Variants of a minibinder against an Elizabethkingia lipocalin-like protein

The target was a lipocalin-like domain-containing protein from Elizabethkingia.

Target sequence: MKRTIKILAIAIATLGVVTTSCSSNRDDEHQTAKYNVTGNWHITAYIDSLGNVADHSKDNYYMEFDKDMSYITNYLDQNVSGKYVYEGSDRVIVSTNVKGKVYYKITKMTGNELELTTYTPDGQDAGETYRLKK

Starting binder sequence: SNPDDLSLEALFRVIAILEERDDPDGVMYYLNALIQKTKDEDEALTERIFDRMARFFERLPPERGYEVRGTRRLLEHYREEQARERERERERQQ

Modelled complex:
């Protein structure tokens, strides 16, 4: 199951078909998001839409959201760089170098924990969750 | 084709072709495959591959400057992991 998650990272890029309207309407609002996702986060778990858990607590996978709005990850040993923007108070849209967008809702955040759950462009939760920890 | 089945030499040739075609998605895909083969075997080569990645992205338009910064941070993470691995190796030998 962990190896098929590489396919999901590729699918994340292809799911990013397209709410260019979110990016094009960014007015350089100071981050009015309720949460600040910056930092280097270890990926401790992936939970698919059926609730199956891939435990990554002993792996060296990370997501890094930088203050300059850049983004990197090495998830499943796929080195990816991109950029992110906030949307509303609890969402982050990531655009990667494969020209896709991934839509995350922040479903939990503390000082050292972050959960990101994907949703689709039509607004429905896709149900894939990344558990992140500093 | 499946990059896991290609030799290092074949991967370098595919990457060179994709660089000449200015195909950054293809370059990144095959550079990642190359790093996967070398990261545990040849640290110096792996760092040179990250440097090649960064140099390729420096040729792209400035609006893609995040690719250069992202690649440099990926290399920093690799260096940190290699340093931790050397520390674990020393502890095992004590």
């Amino acid at each position: 199951m962990k190896r098929t998650i590489k396919i999901l990272a590729i699918a994340i890029a292809t799911l990013g078909v397209v709410t260019t309207s979110c990016s094009s309407n960014r007015d350089d609002e100071h981050q009015t998001a309720k949460y600040n996702v910056t930092g280097n986060w270890h990926i401790t778990a992936y939970i698919d839409s059926l609730g199956n858990v891939a435990d990554h607590s002993k792996d060296n996978y990370y997501m890094e959201f930088d203050k300059d709005m850049s983004y990197i990850t090495n998830y499943l040993d796929q080195n990816v760089s991109g950029k992110y923007v906030y949307e509303g108070s609890d969402r982050v849209i990531v655009s990667t170098n494969v020209k896709g967008k991934v839509y995350y809702k922040i479903t939990k955040m503390t000082g050292n924990e972050l959960e990101l759950t994907t949703y689709t462009p039509d607004g429905q939760d896709a149900g894939e969750t990344y558990r992140l920890k500093k | 084709s499946n990059p896991d089945d290609l030799s290092l030499e074949a991967l370098f040739r595919v990457i060179a072709i994709l660089e000449e075609r200015d195909d950054p998605d293809g370059v990144m895909y095959y550079l990642n495959a190359l790093i996967q083969k070398t990261k545990d075997e040849d640290e110096a080569l792996t760092e040179r591959i990250f440097d090649r990645m960064a140099r390729f992205f420096e040729r792209l338009p400035p609006e893609r400057g995040y690719e250069v910064r992202g690649t440099r941070r990926l290399l920093e993470h690799y260096r940190e992991e290699q340093a931790r691995e050397r520390e674990r190796e020393r502890e095992r030998q004590q």

All structures and binding changes described here were predicted by computation, and none was measured.

The first trial made the edit H77L in helix 4 of the binder, where the histidine lay against target Y62 and hydrogen-bonded to target E64. With H77L introduced, predicted affinity fell relative to the parent sequence, meaning the best design so far. The variant could not be placed reliably on the target. Leucine offered nothing to the E64 carboxylate, a likely reason for the loss.

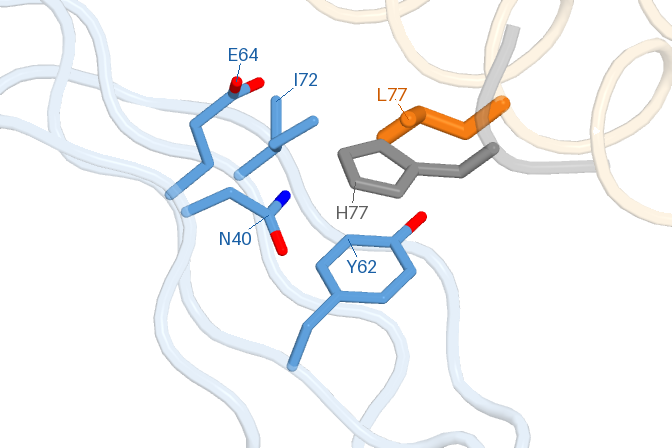
H77L beside target N40, Y62, E64 and I72, with the old side chain gray, the new one orange and target residues blue. These views use one predicted model apiece and draw its polar contacts as dashes; the discussion ignores those that don't recur across predictions.

L74G removed a helix 4 side chain that nestled among target Y62, I72 and N79. The model indicated a much weaker interface and gave no dependable binding mode. Glycine probably left this largely hydrophobic patch uncovered, and may also have loosened the helix.

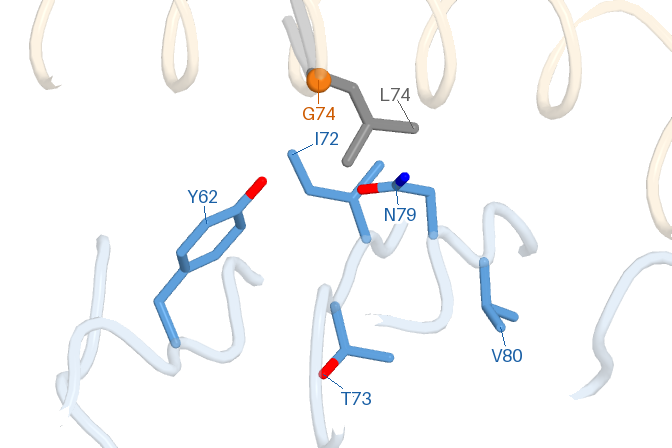
L74G laid onto the parent pose, near target Y62, I72 and N79.

H77M again replaced the histidine that met target Y62 and E64. This variant was predicted to engage the target far less strongly than the parent sequence did, and its placement was uncertain. Methionine, though flexible, presumably could not imitate a flat ring with a hydrogen-bonding edge.

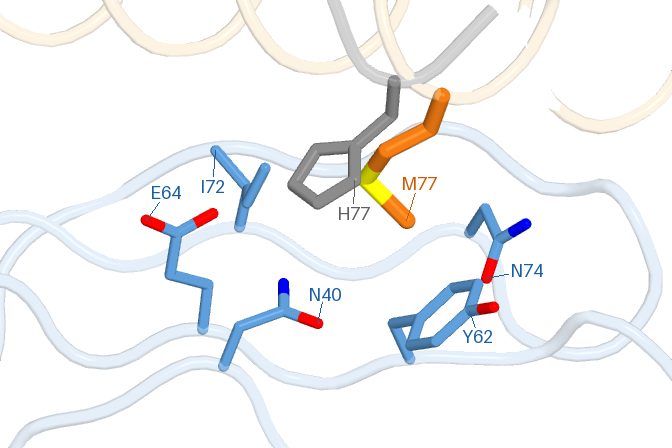
H77M with target N40, Y62, E64 and I72.

G70W put tryptophan where a helix 4 glycine only grazed target I72 and S81. With it introduced, computed affinity fell sharply, and no convincing complex emerged. The helix probably ran too close to the target here to accommodate an indole.

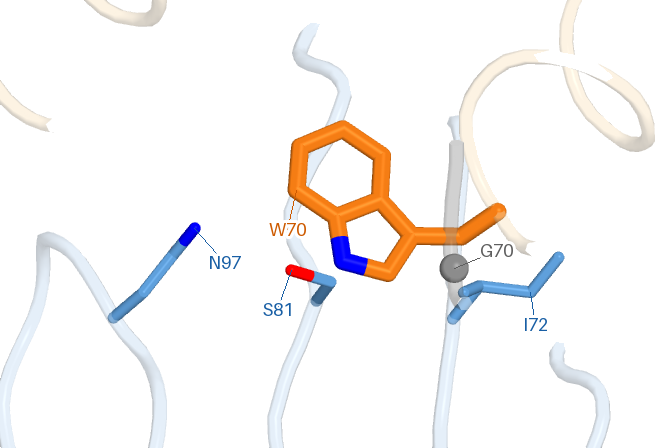
G70W with target I72, S81 and N97.

L74V shortened the leucine resting on target Y62, I72 and N79. In the model, this greatly weakened the interface and left the binder's position unresolved. Hydrophobicity alone seemed insufficient, since valine had less reach than leucine and its branching suited a helix less well.

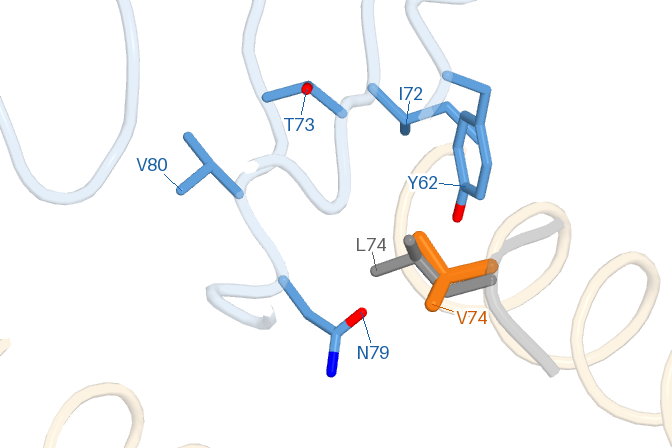
L74V with target Y62, I72 and N79.

K39L+R73E changed two basic binder residues. K39, in helix 2, formed a salt bridge with target D77, while R73, in helix 4, paired with target E64 and D66, hydrogen-bonded to S70 and leaned on I72. The variant was expected to bind far less strongly than the parent sequence, with no trustworthy pose. Losing positive charge and adding a carboxylate opposite acidic residues was a plausible cause, though neither edit was tested alone.

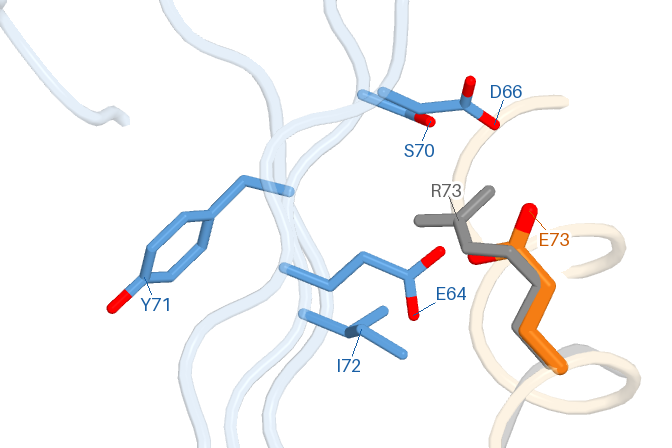
R73E laid onto the parent pose, near target E64, D66, S70 and I72.

Q36D+H77R replaced the helix 2 glutamine lying against target D77 and the histidine at target Y62 and E64. With both introduced, predicted affinity fell, and the docking was uncertain. Aspartate may have repelled target D77, or arginine may have fitted the histidine's site poorly. The starting design remained the parent sequence.

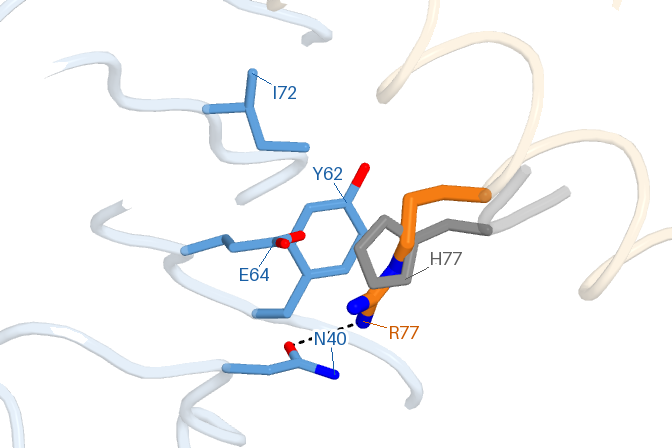
H77R with target N40, Y62, E64 and I72.

R64Y altered the binder loop before helix 4, where arginine just brushed target N97. The model indicated a stronger interface, and the variant became the parent sequence. The tyrosine made no persistent target contact, while binder E67 shifted its packing from target N97 to S81. The loop may have settled differently, but the contacts did not clearly explain the gain.

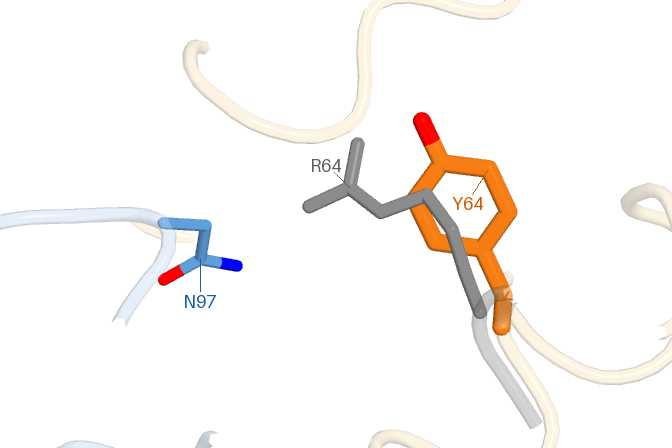
R64Y beside target N97.

M28N replaced a helix 2 methionine in marginal contact with target N79, N97 and V98. The variant was predicted to engage the target less strongly than the parent sequence did. The asparagine rested on target V98, and binder E81 stopped packing against target N60. An amide on a hydrophobic side chain, with no hydrogen bond to the target, was probably a poor trade.

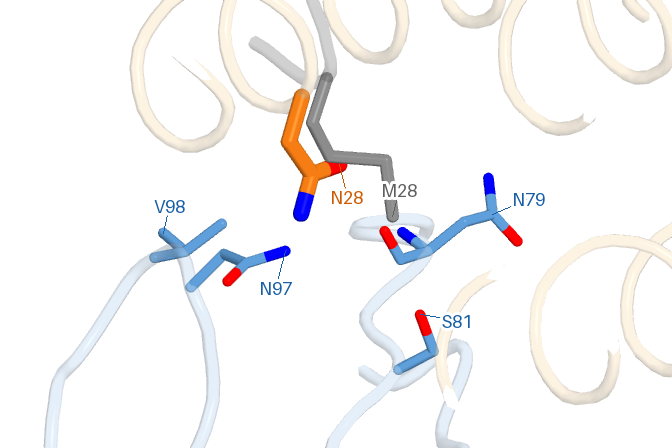
M28N with target N79, N97 and V98.

F57T changed a helix 3 residue that had no lasting contact with the target. With it introduced, modelled affinity dropped steeply. Threonine made no such contact either, but binder F50 lost its packing on target N79, binder E67 its packing on target S81, and binder E81 its hydrogen bond to target N60. Such scattered losses suggested that the phenylalanine helped hold the helices in position.

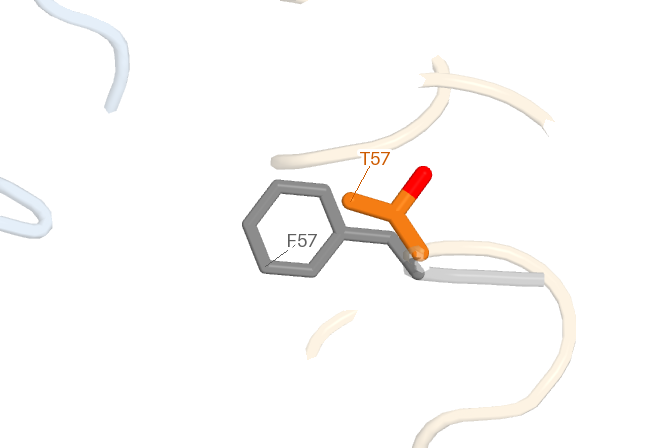
F57T, with the old binder laid onto the new pose and no target residue close enough to draw.

N32D+E67D involved both contact helices. Binder N32 hydrogen-bonded to the backbone and side chain of target N79, and binder E67 to target S81 and N97. According to the model, the pair weakened the interface severely, leaving no reliable pose. Aspartate lacked the donor group of asparagine and the reach of glutamate, and either deficit could have been responsible.

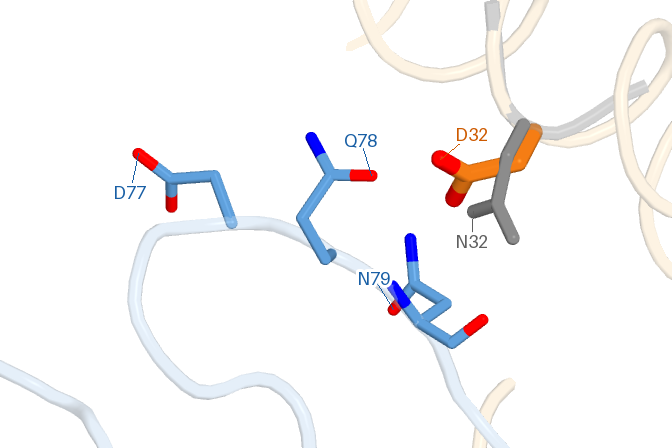
N32D laid onto the parent pose, near target D77, Q78 and N79.

M28N+Y29D replaced the methionine skimming target N79, N97 and V98 together with its helix 2 neighbour, which had no stable target contact. This variant was predicted to engage the target far more strongly than the parent sequence did, and both edits were carried forward with R64Y. Binder D29 formed a salt bridge with target K99, while binder N28 lay on target V98 and now hydrogen-bonded to the backbone of target N79.

Elsewhere, binder F57 reached target V98, and binder Y64 and the E63 backbone met target N97, although binder E67 lost its hydrogen bond to target S81. Since M28N alone had hurt the same parent sequence, adding Y29D made the difference, perhaps because the salt bridge drew this target loop against the binder. Whether Y29D needed M28N was not tested.

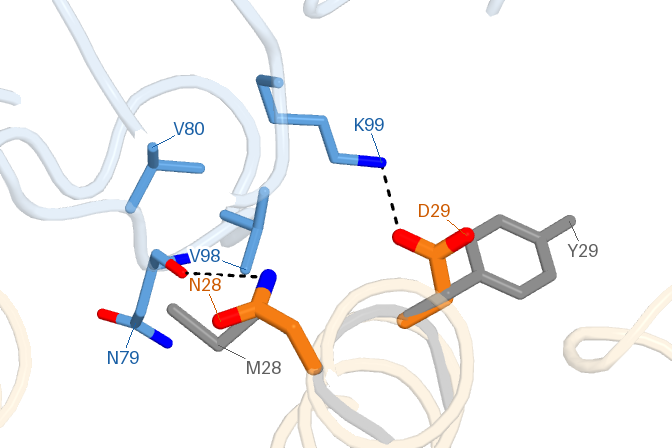
M28N+Y29D near target N79, V98 and K99, with the old binder laid onto the new pose.

T71V exchanged a hydroxyl for a methyl at a helix 4 position that lightly touched target S81. With it introduced, predicted affinity fell a long way. Valine touched S81 just as lightly, binder E67 regained its hydrogen bond to that serine, and binder H77 lost one to target N40. These small shifts did not account for so large a loss.

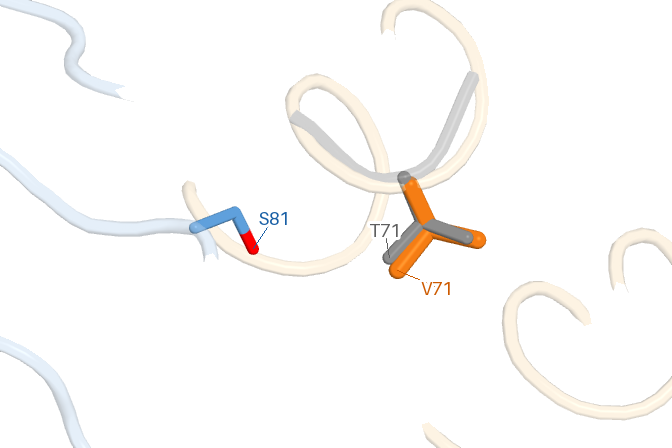
T71V beside target S81.

G70L returned to the binder glycine that passed close to target I72 and S81. The model indicated a far weaker interface and could not settle on a pose. Together with the tryptophan result, this suggested that bulk here kept helix 4 from seating on the target.

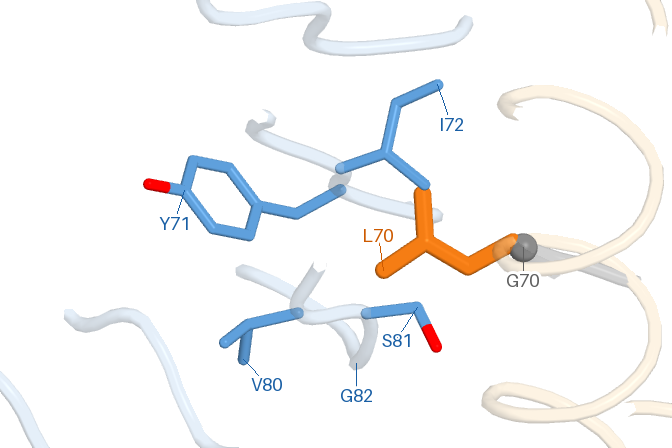
G70L laid onto the parent pose, near target I72, S81 and G82.

D25V replaced a helix 2 aspartate that sat against target V98. The variant was predicted to engage the target more strongly than the parent sequence did, and took its place. Valine kept the same contact, so the benefit probably came from matching a hydrophobic partner and no longer partly burying a charge.

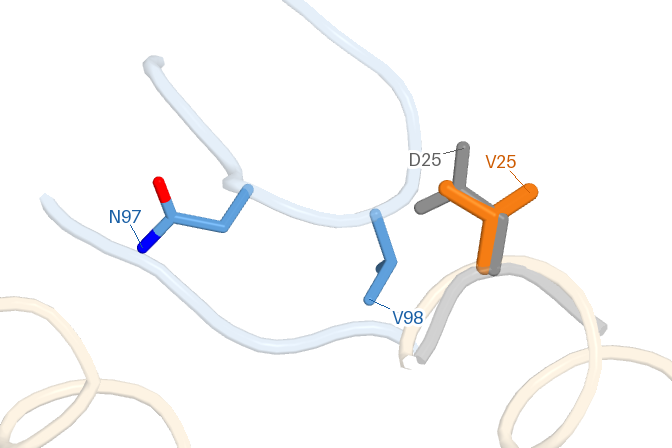
D25V with target N97 and V98.

E81A trimmed the helix 4 glutamate that hydrogen-bonded to target N60. With it introduced, computed affinity held roughly steady, and the edit was not kept. Alanine made no consistent target contact, suggesting that this peripheral bond, likely in competition with water, was worth little.

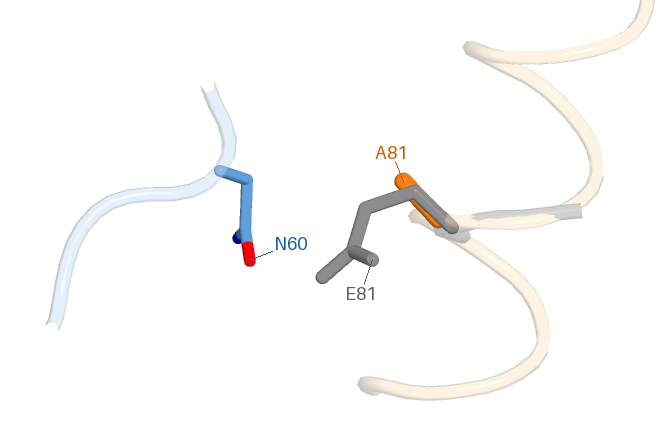
E81A beside target N60.

Y66F removed the hydroxyl from a helix 4 tyrosine lying across target S70, G82 and K83. In the model, the interface stayed about as strong, and the parent sequence was retained. Phenylalanine covered the same residues, so the ring apparently sufficed for this contact.

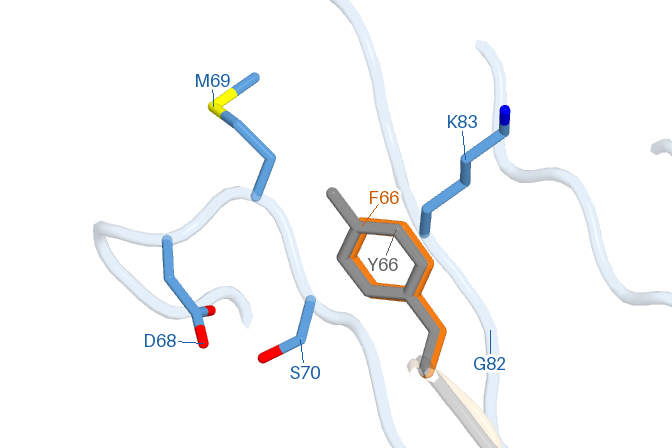
Y66F near target S70, G82 and K83, with the old binder laid onto the new pose.

The best design of the series was D25V+M28N+Y29D+R64Y, which ranked far above the start and had a confidently predicted interface.

Final binder sequence: SNPDDLSLEALFRVIAILEERDDPVGVNDYLNALIQKTKDEDEALTERIFDRMARFFERLPPEYGYEVRGTRRLLEHYREEQARERERERERQQ

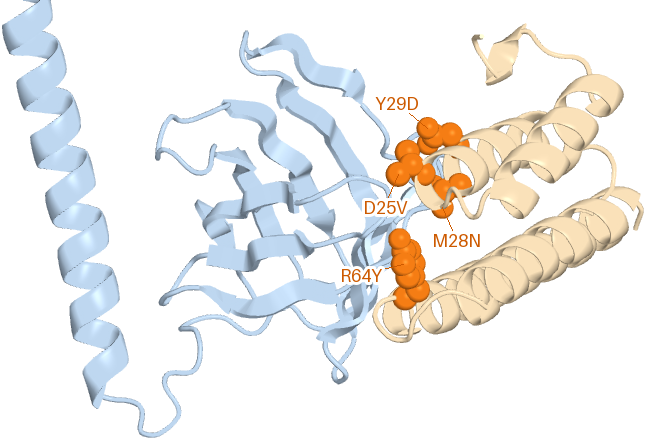
The whole final complex, with the target pale blue, the binder pale orange and side chains that differ from the start as orange spheres.

Overall, the predictions favored a binder that laid helix 4 closely along the target's strands. That meant glycine at binder position 70, leucine at 74 against target Y62, I72 and N79, and histidine at 77 for target Y62 and E64. Binder K39, R69 and R73 supplied positive charge opposite target D77, D68 and E64, and binder N32 and E67 hydrogen-bonded to target N79 and N97, although none of these was tested singly. At the target's N97 to K99 loop, the predictions preferred valine at binder position 25, aspartate at 29 accompanied by asparagine at 28, and tyrosine at 64.

Binder position 66 accepted either aromatic ring tried, and 81 tolerated alanine. The changes to avoid, by these predictions, were bulk at 70, a shorter side chain at 74, aliphatic replacements at 77, asparagine at 28 without D29, and the paired edits that brought new carboxylates near target E64, D77 or N79. They also favored keeping binder F57 and T71, which were costly to replace even when they made little direct contact with the target.